The target is a type II toxin-antitoxin system toxin of the RelE/ParE family, from Verrucomicrobiaceae. The site is a largely helical surface, where hydrophobic side chains lie among acidic ones. The binder is a nanobody, numbered sequentially along its chain. Nothing here has been tested at the bench: structures and binding effects alike come from a model.

Target sequence: MNEIVVLAGADTDMLRKFAELDEHSPEVADRFERDLHEALELISRHPQIGFGHLYPPYRKWSLRGWNMAIFYQPSGSRCFIHAVLDMRQAPEALQAILQARTHP

Starting nanobody: QVQLQESGGGLVQAGGSLRLSCAASGTIFDINSMGWYRQAPGKQREWVAGITEDGVGAYADFVKGRFTISRDNAKNTVFLQMNSLKPEDTAVYYCNRVFGPLSRGPGPWGKGTQVTVSS

At the start, the nanobody's S33 (CDR1) and the backbone of E53 (CDR2) hydrogen-bond to target D11. T52 and A58 in CDR2 and V98 in CDR3 gather around target L15, and framework W47 rests on target F18, A19 and D22. F99 in CDR3 lies against target M14, F18, F32, E33 and L36. Each variant is made from, and compared with, the best design so far, called the template.

## F29L, A58S, V98S and L102W

With F29L, A58S, V98S and L102W, predicted affinity decreases sharply. The model cannot place this variant reliably, so its contacts are unknown. In the template, A58 and V98 cover target L15, L102 leans on target E41, and F29 in CDR1 makes no stable contact. Polar serines probably suit the leucine poorly, but the mutations cannot be judged separately.

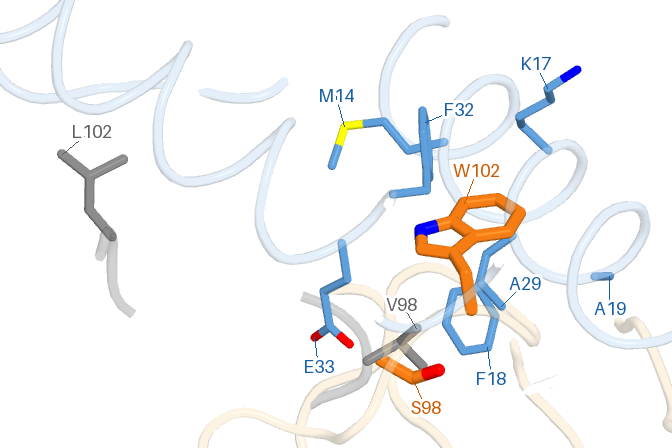
L102W and V98S, overlaid on the template's pose near target M14, F18, F32 and E33, with old side chains gray, new ones orange and target residues blue. Dashes in these pictures mark polar contacts in a single prediction; the description keeps to bonds found in a majority of the models.

## I51F

I51F, in CDR2, is far inferior by the score. I51 only grazes target L15, yet no dependable complex emerges with phenylalanine. This position usually faces a nanobody's core, so the ring may disturb the loop's support.

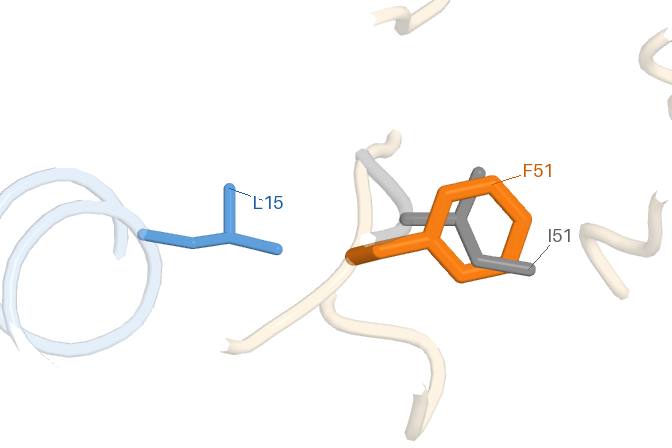
I51F near target L15, overlaid on the template's pose.

## F29L, S33G, I51N and G100Q

F29L, S33G, I51N and G100Q together underperform badly in silico, leaving the binding mode uncertain. Glycine lacks the hydroxyl that S33 offers target D11, asparagine makes position 51 polar, and glutamine adds bulk to CDR3 where G100 brushes target H37. Any of these could contribute.

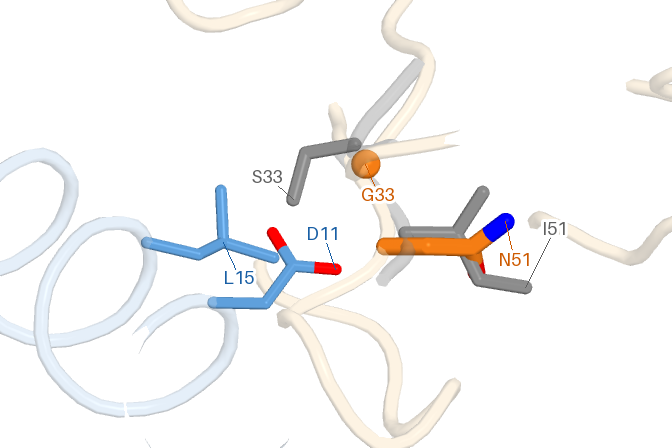
S33G and I51N near target D11 and L15, overlaid on the template's pose.

## S103K

S103K, in CDR3, is expected to hurt greatly. Serine has only a glancing contact with target H37, and the lysine variant cannot be positioned with confidence. The contacts do not explain the loss.

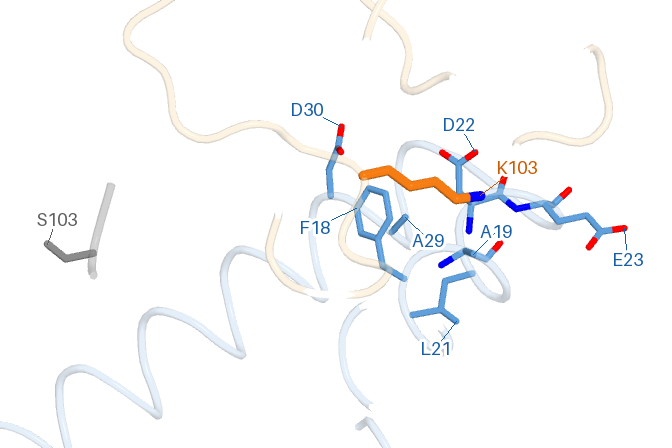
S103K, overlaid on the template's pose near target F18, D22, E23 and D30.

## S103G

With S103G, predicted affinity again decreases steeply, and no trustworthy complex results. Since enlarging and removing the side chain both hurt, this version of CDR3 may depend on serine for its shape.

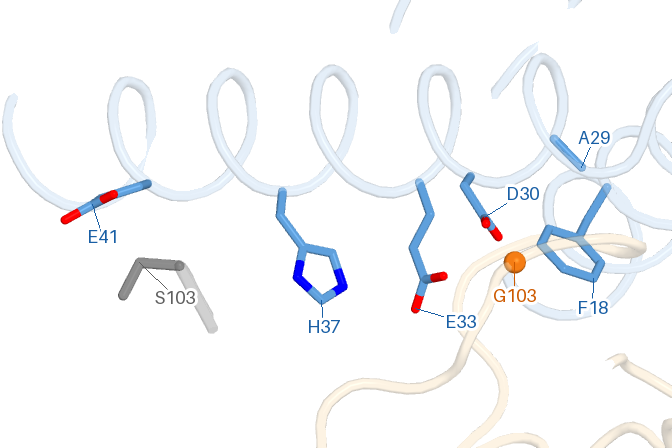
S103G, overlaid on the template's pose near target E33, H37 and E41.

## N32E, I51S, G100A and R104I

The combination N32E, I51S, G100A and R104I is much inferior by the score. Its placement is unreliable, although the original residues make only light contacts: N32 in CDR1 with target V6 and D11, I51 with target L15, and G100 and R104 in CDR3 with target H37. Glutamate near D11 might be repelled, but its effect is not isolated.

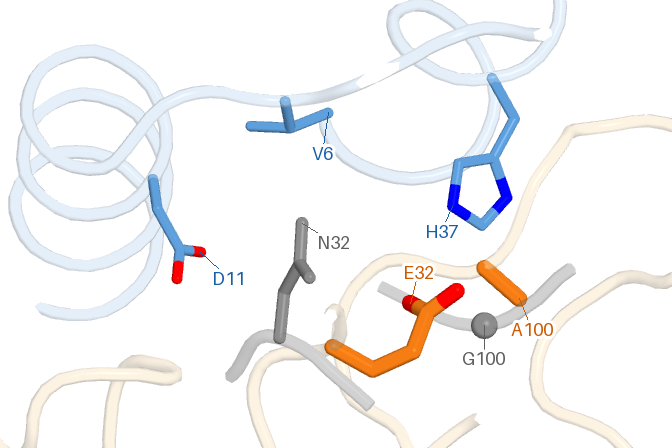
G100A and N32E with target V6, D11 and H37.

## L102P

L102P outperforms the template in silico and replaces it. Leucine's packing on target E41 is lost and proline finds no lasting partner, but nanobody F99 now also packs against target L15. Proline restricts the backbone, so it may hold CDR3 in a shape that seats F99 better.

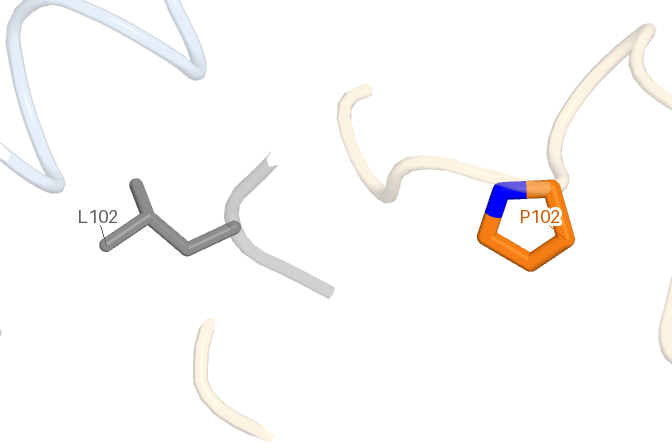
L102P, with the previous binder overlaid on the new pose and no target residue close enough to draw.

## I51Q, E53R, V56N and G100K

I51Q, E53R, V56N and G100K are jointly expected to hurt severely. Q51 still skims target L15, and R53 keeps the backbone bond to target D11. N56 in CDR2 trades light contacts with target T12, L15 and R16 for a hydrogen bond to T12, while K100 loses glycine's slight contact with target E33. A new hydrogen bond does not guarantee a better design; here the polar residue at 51 or the bulk at 100 may outweigh it.

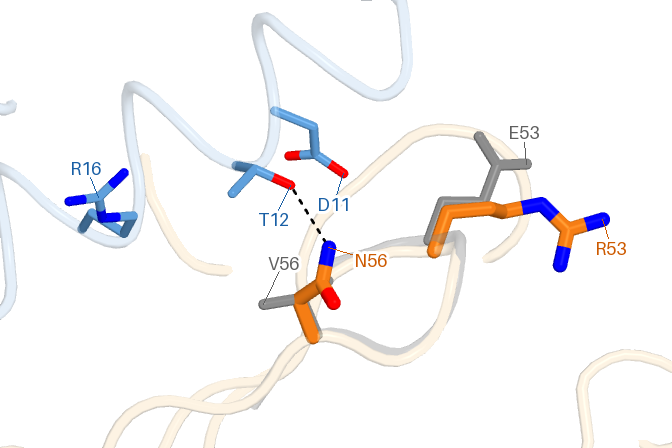
V56N and E53R with target D11, T12 and R16.

## V98W

V98W underperforms by a wide margin in silico. Valine sits against target F18, whereas the model finds no convincing arrangement with tryptophan. The large indole probably overfills a space suited to a compact side chain.

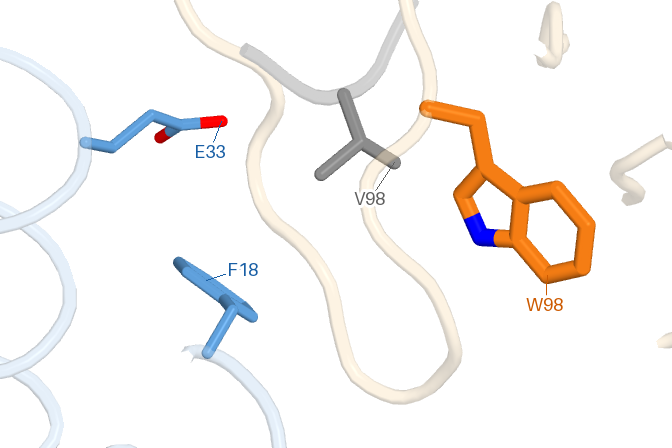
V98W with target F18 and E33.

## S33N

With S33N, predicted affinity decreases. Both residues hydrogen-bond to target D11, so the contacts leave the difference unexplained. The smaller serine may make the bond with less crowding.

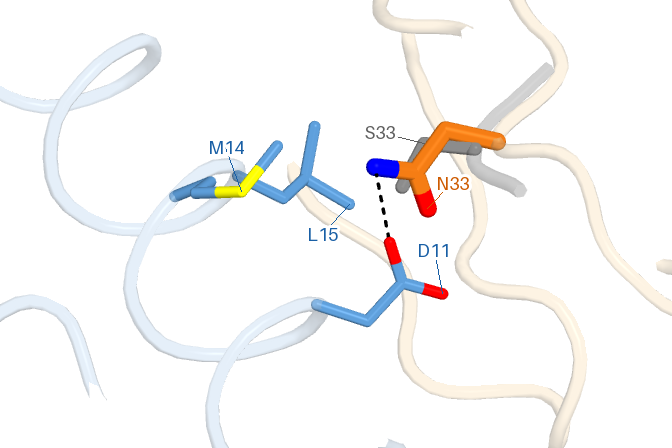
S33N with target D11, M14 and L15.

## N32Q

N32Q is inferior by the score. In the current template, N32 hydrogen-bonds to the backbone of target V6; glutamine loses that bond and merely brushes target D11. Nanobody P102 gains packing on target H37, but F99 loses it on target F32. The extra methylene probably puts the amide out of register.

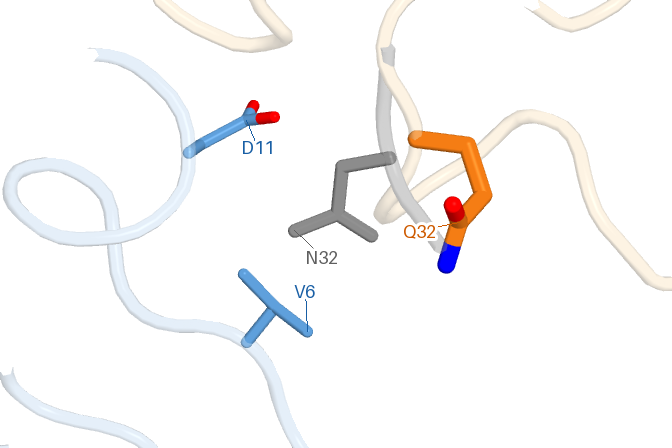
N32Q with target V6 and D11.

## E53R

E53R alone is expected to help, and it joins L102P in the template. The backbone bond to target D11 persists and no new contact appears. The benefit may be electrostatic, since a positive charge replaces a negative one near an acidic surface. The earlier loss in a variant containing E53R thus probably came from the accompanying mutations.

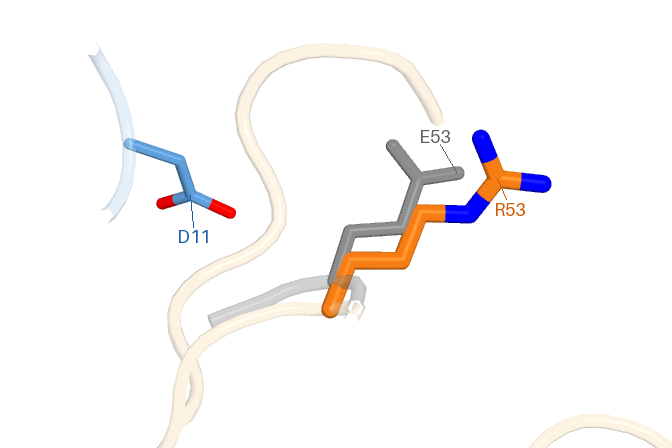
E53R with target D11.

## D54N

D54N, in CDR2, underperforms in silico. Asparagine keeps a faint contact with target A8 and adds one with target T12, but nanobody T52 stops packing on T12. The loop may shift unfavorably, and removing negative charge is evidently not always rewarded.

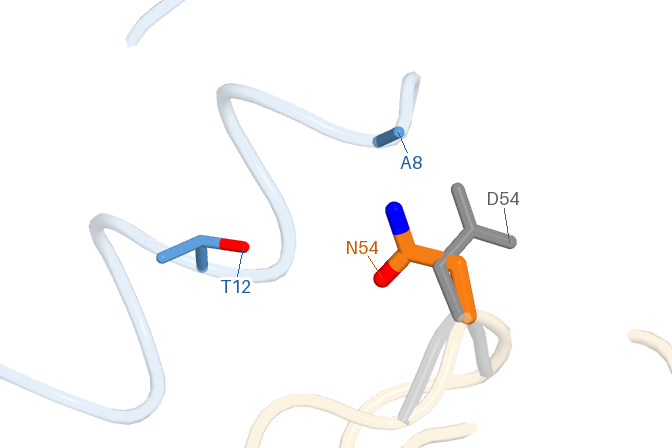
D54N with target A8 and T12.

## G57A

G57A leaves predicted affinity essentially unchanged, and the template is retained. Neither residue at this CDR2 position engages the target consistently, which fits a tolerance for the added methyl group.

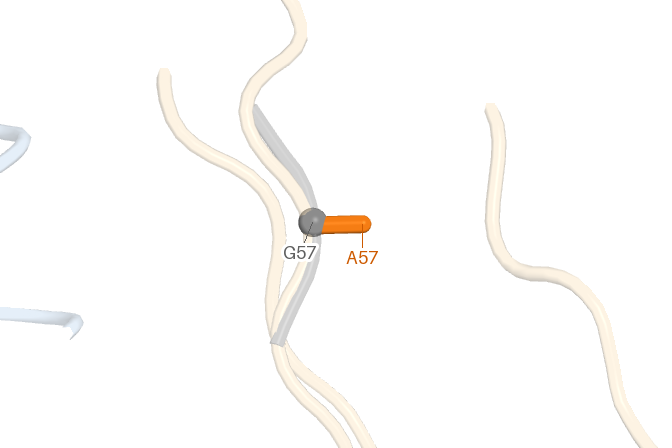
G57A, with no target residue close enough to draw.

## G50L

G50L, in CDR2, is far inferior by the score. Glycine lies just within reach of target L15, and the leucine variant has no reliable placement. The absence of a side chain probably leaves the room that L15 needs.

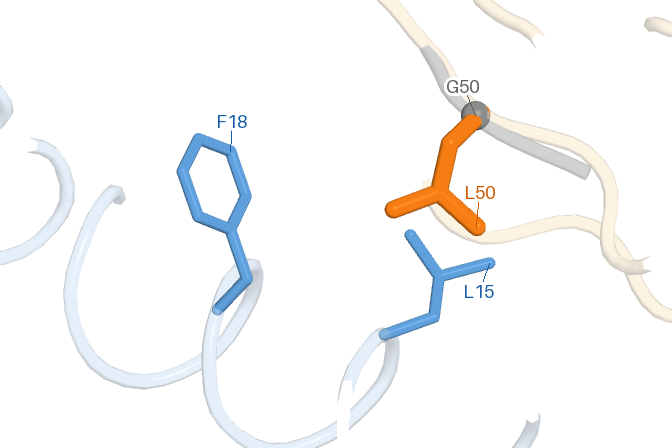
G50L near target L15 and F18, overlaid on the template's pose.

## I51F on the updated template

I51F, now alongside L102P and E53R, is again expected to hurt greatly. Isoleucine's marginal contact with target L15 gives way to an uncertain complex, as before. The repeat supports a structural role for I51.

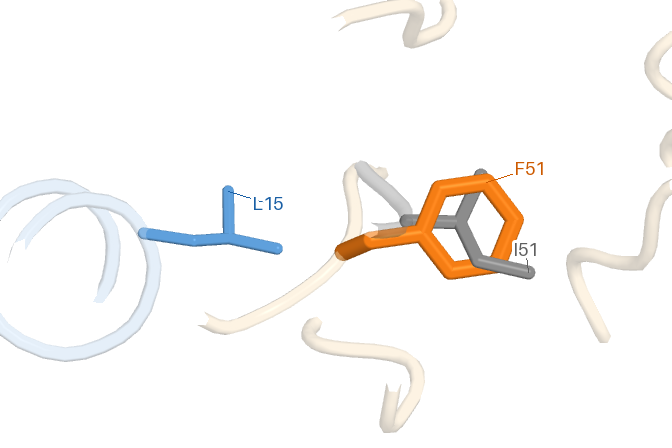
I51F beside target L15, overlaid on the template's pose.

## G57A, P101L, S103G and R104G

With G57A, P101L, S103G and R104G, predicted affinity increases, and all are carried forward. R104 had pressed against target R34, so glycine removes a likely repulsion between positive charges. L101 in CDR3 gives up proline's backbone bond to target H37 for light contacts with target V6, H37 and L40. G103 grazes target E41, P102 gains packing on target S44, and A57 stays clear of the target.

No single mutation can take the credit. S103G was strongly unfavorable in the starting loop, so its effect apparently depends on its neighbors.

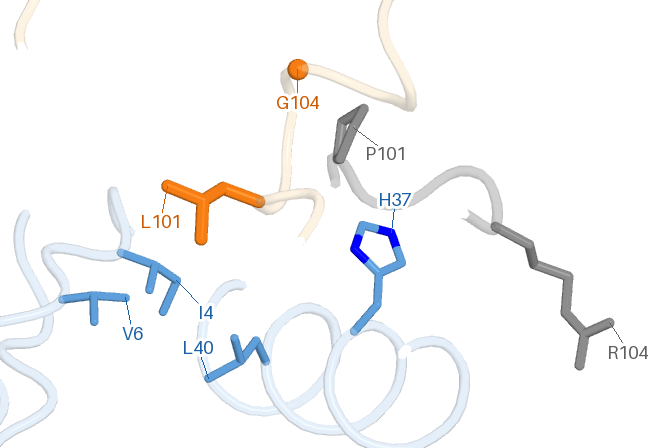
P101L and R104G with target I4, V6, H37 and L40, the previous binder overlaid on the new pose.

## What the target asks of a binder

This variant is the best overall, carrying E53R, G57A, P101L, L102P, S103G and R104G. It is far superior to the starting design by the score, and its interface is modelled with confidence.

Final nanobody: QVQLQESGGGLVQAGGSLRLSCAASGTIFDINSMGWYRQAPGKQREWVAGITRDGVAAYADFVKGRFTISRDNAKNTVFLQMNSLKPEDTAVYYCNRVFGLPGGGPGPWGKGTQVTVSS

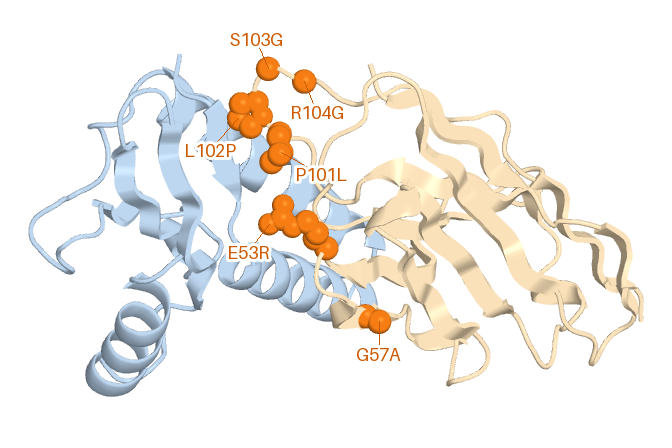
The final complex, with the target pale blue, the binder pale orange and side chains that differ from the start as orange spheres.

The predictions favor close hydrophobic coverage of target L15 and F18, supplied by the nanobody's W47, T52, A58, V98 and F99. F99 reaches across target M14, L15, F18, F32, E33 and L36, although no variant tests alternatives to it or to W47. Nearby, the model prefers compact valine at 98, glycine at 50 and isoleucine at 51; the bulkier replacements tried are all expected to hurt.

Target D11 is the polar anchor, hydrogen-bonded by the nanobody's N32, S33 and the backbone of R53, with N32 also bonding to the backbone of target V6. The predictions favor short polar side chains at 32 and 33, arginine over glutamate at 53, and aspartate over asparagine at 54.

In CDR3, the backbone of G100 bonds to target E33 and H37, while P102 packs on target I4, L40, E41 and S44. The predictions favor this proline, with leucine before it and glycines after it as a set. They argue against crowding L15 and F18, lengthening the side chains that meet D11 from CDR1 and, less certainly, placing positive charge beside target R34.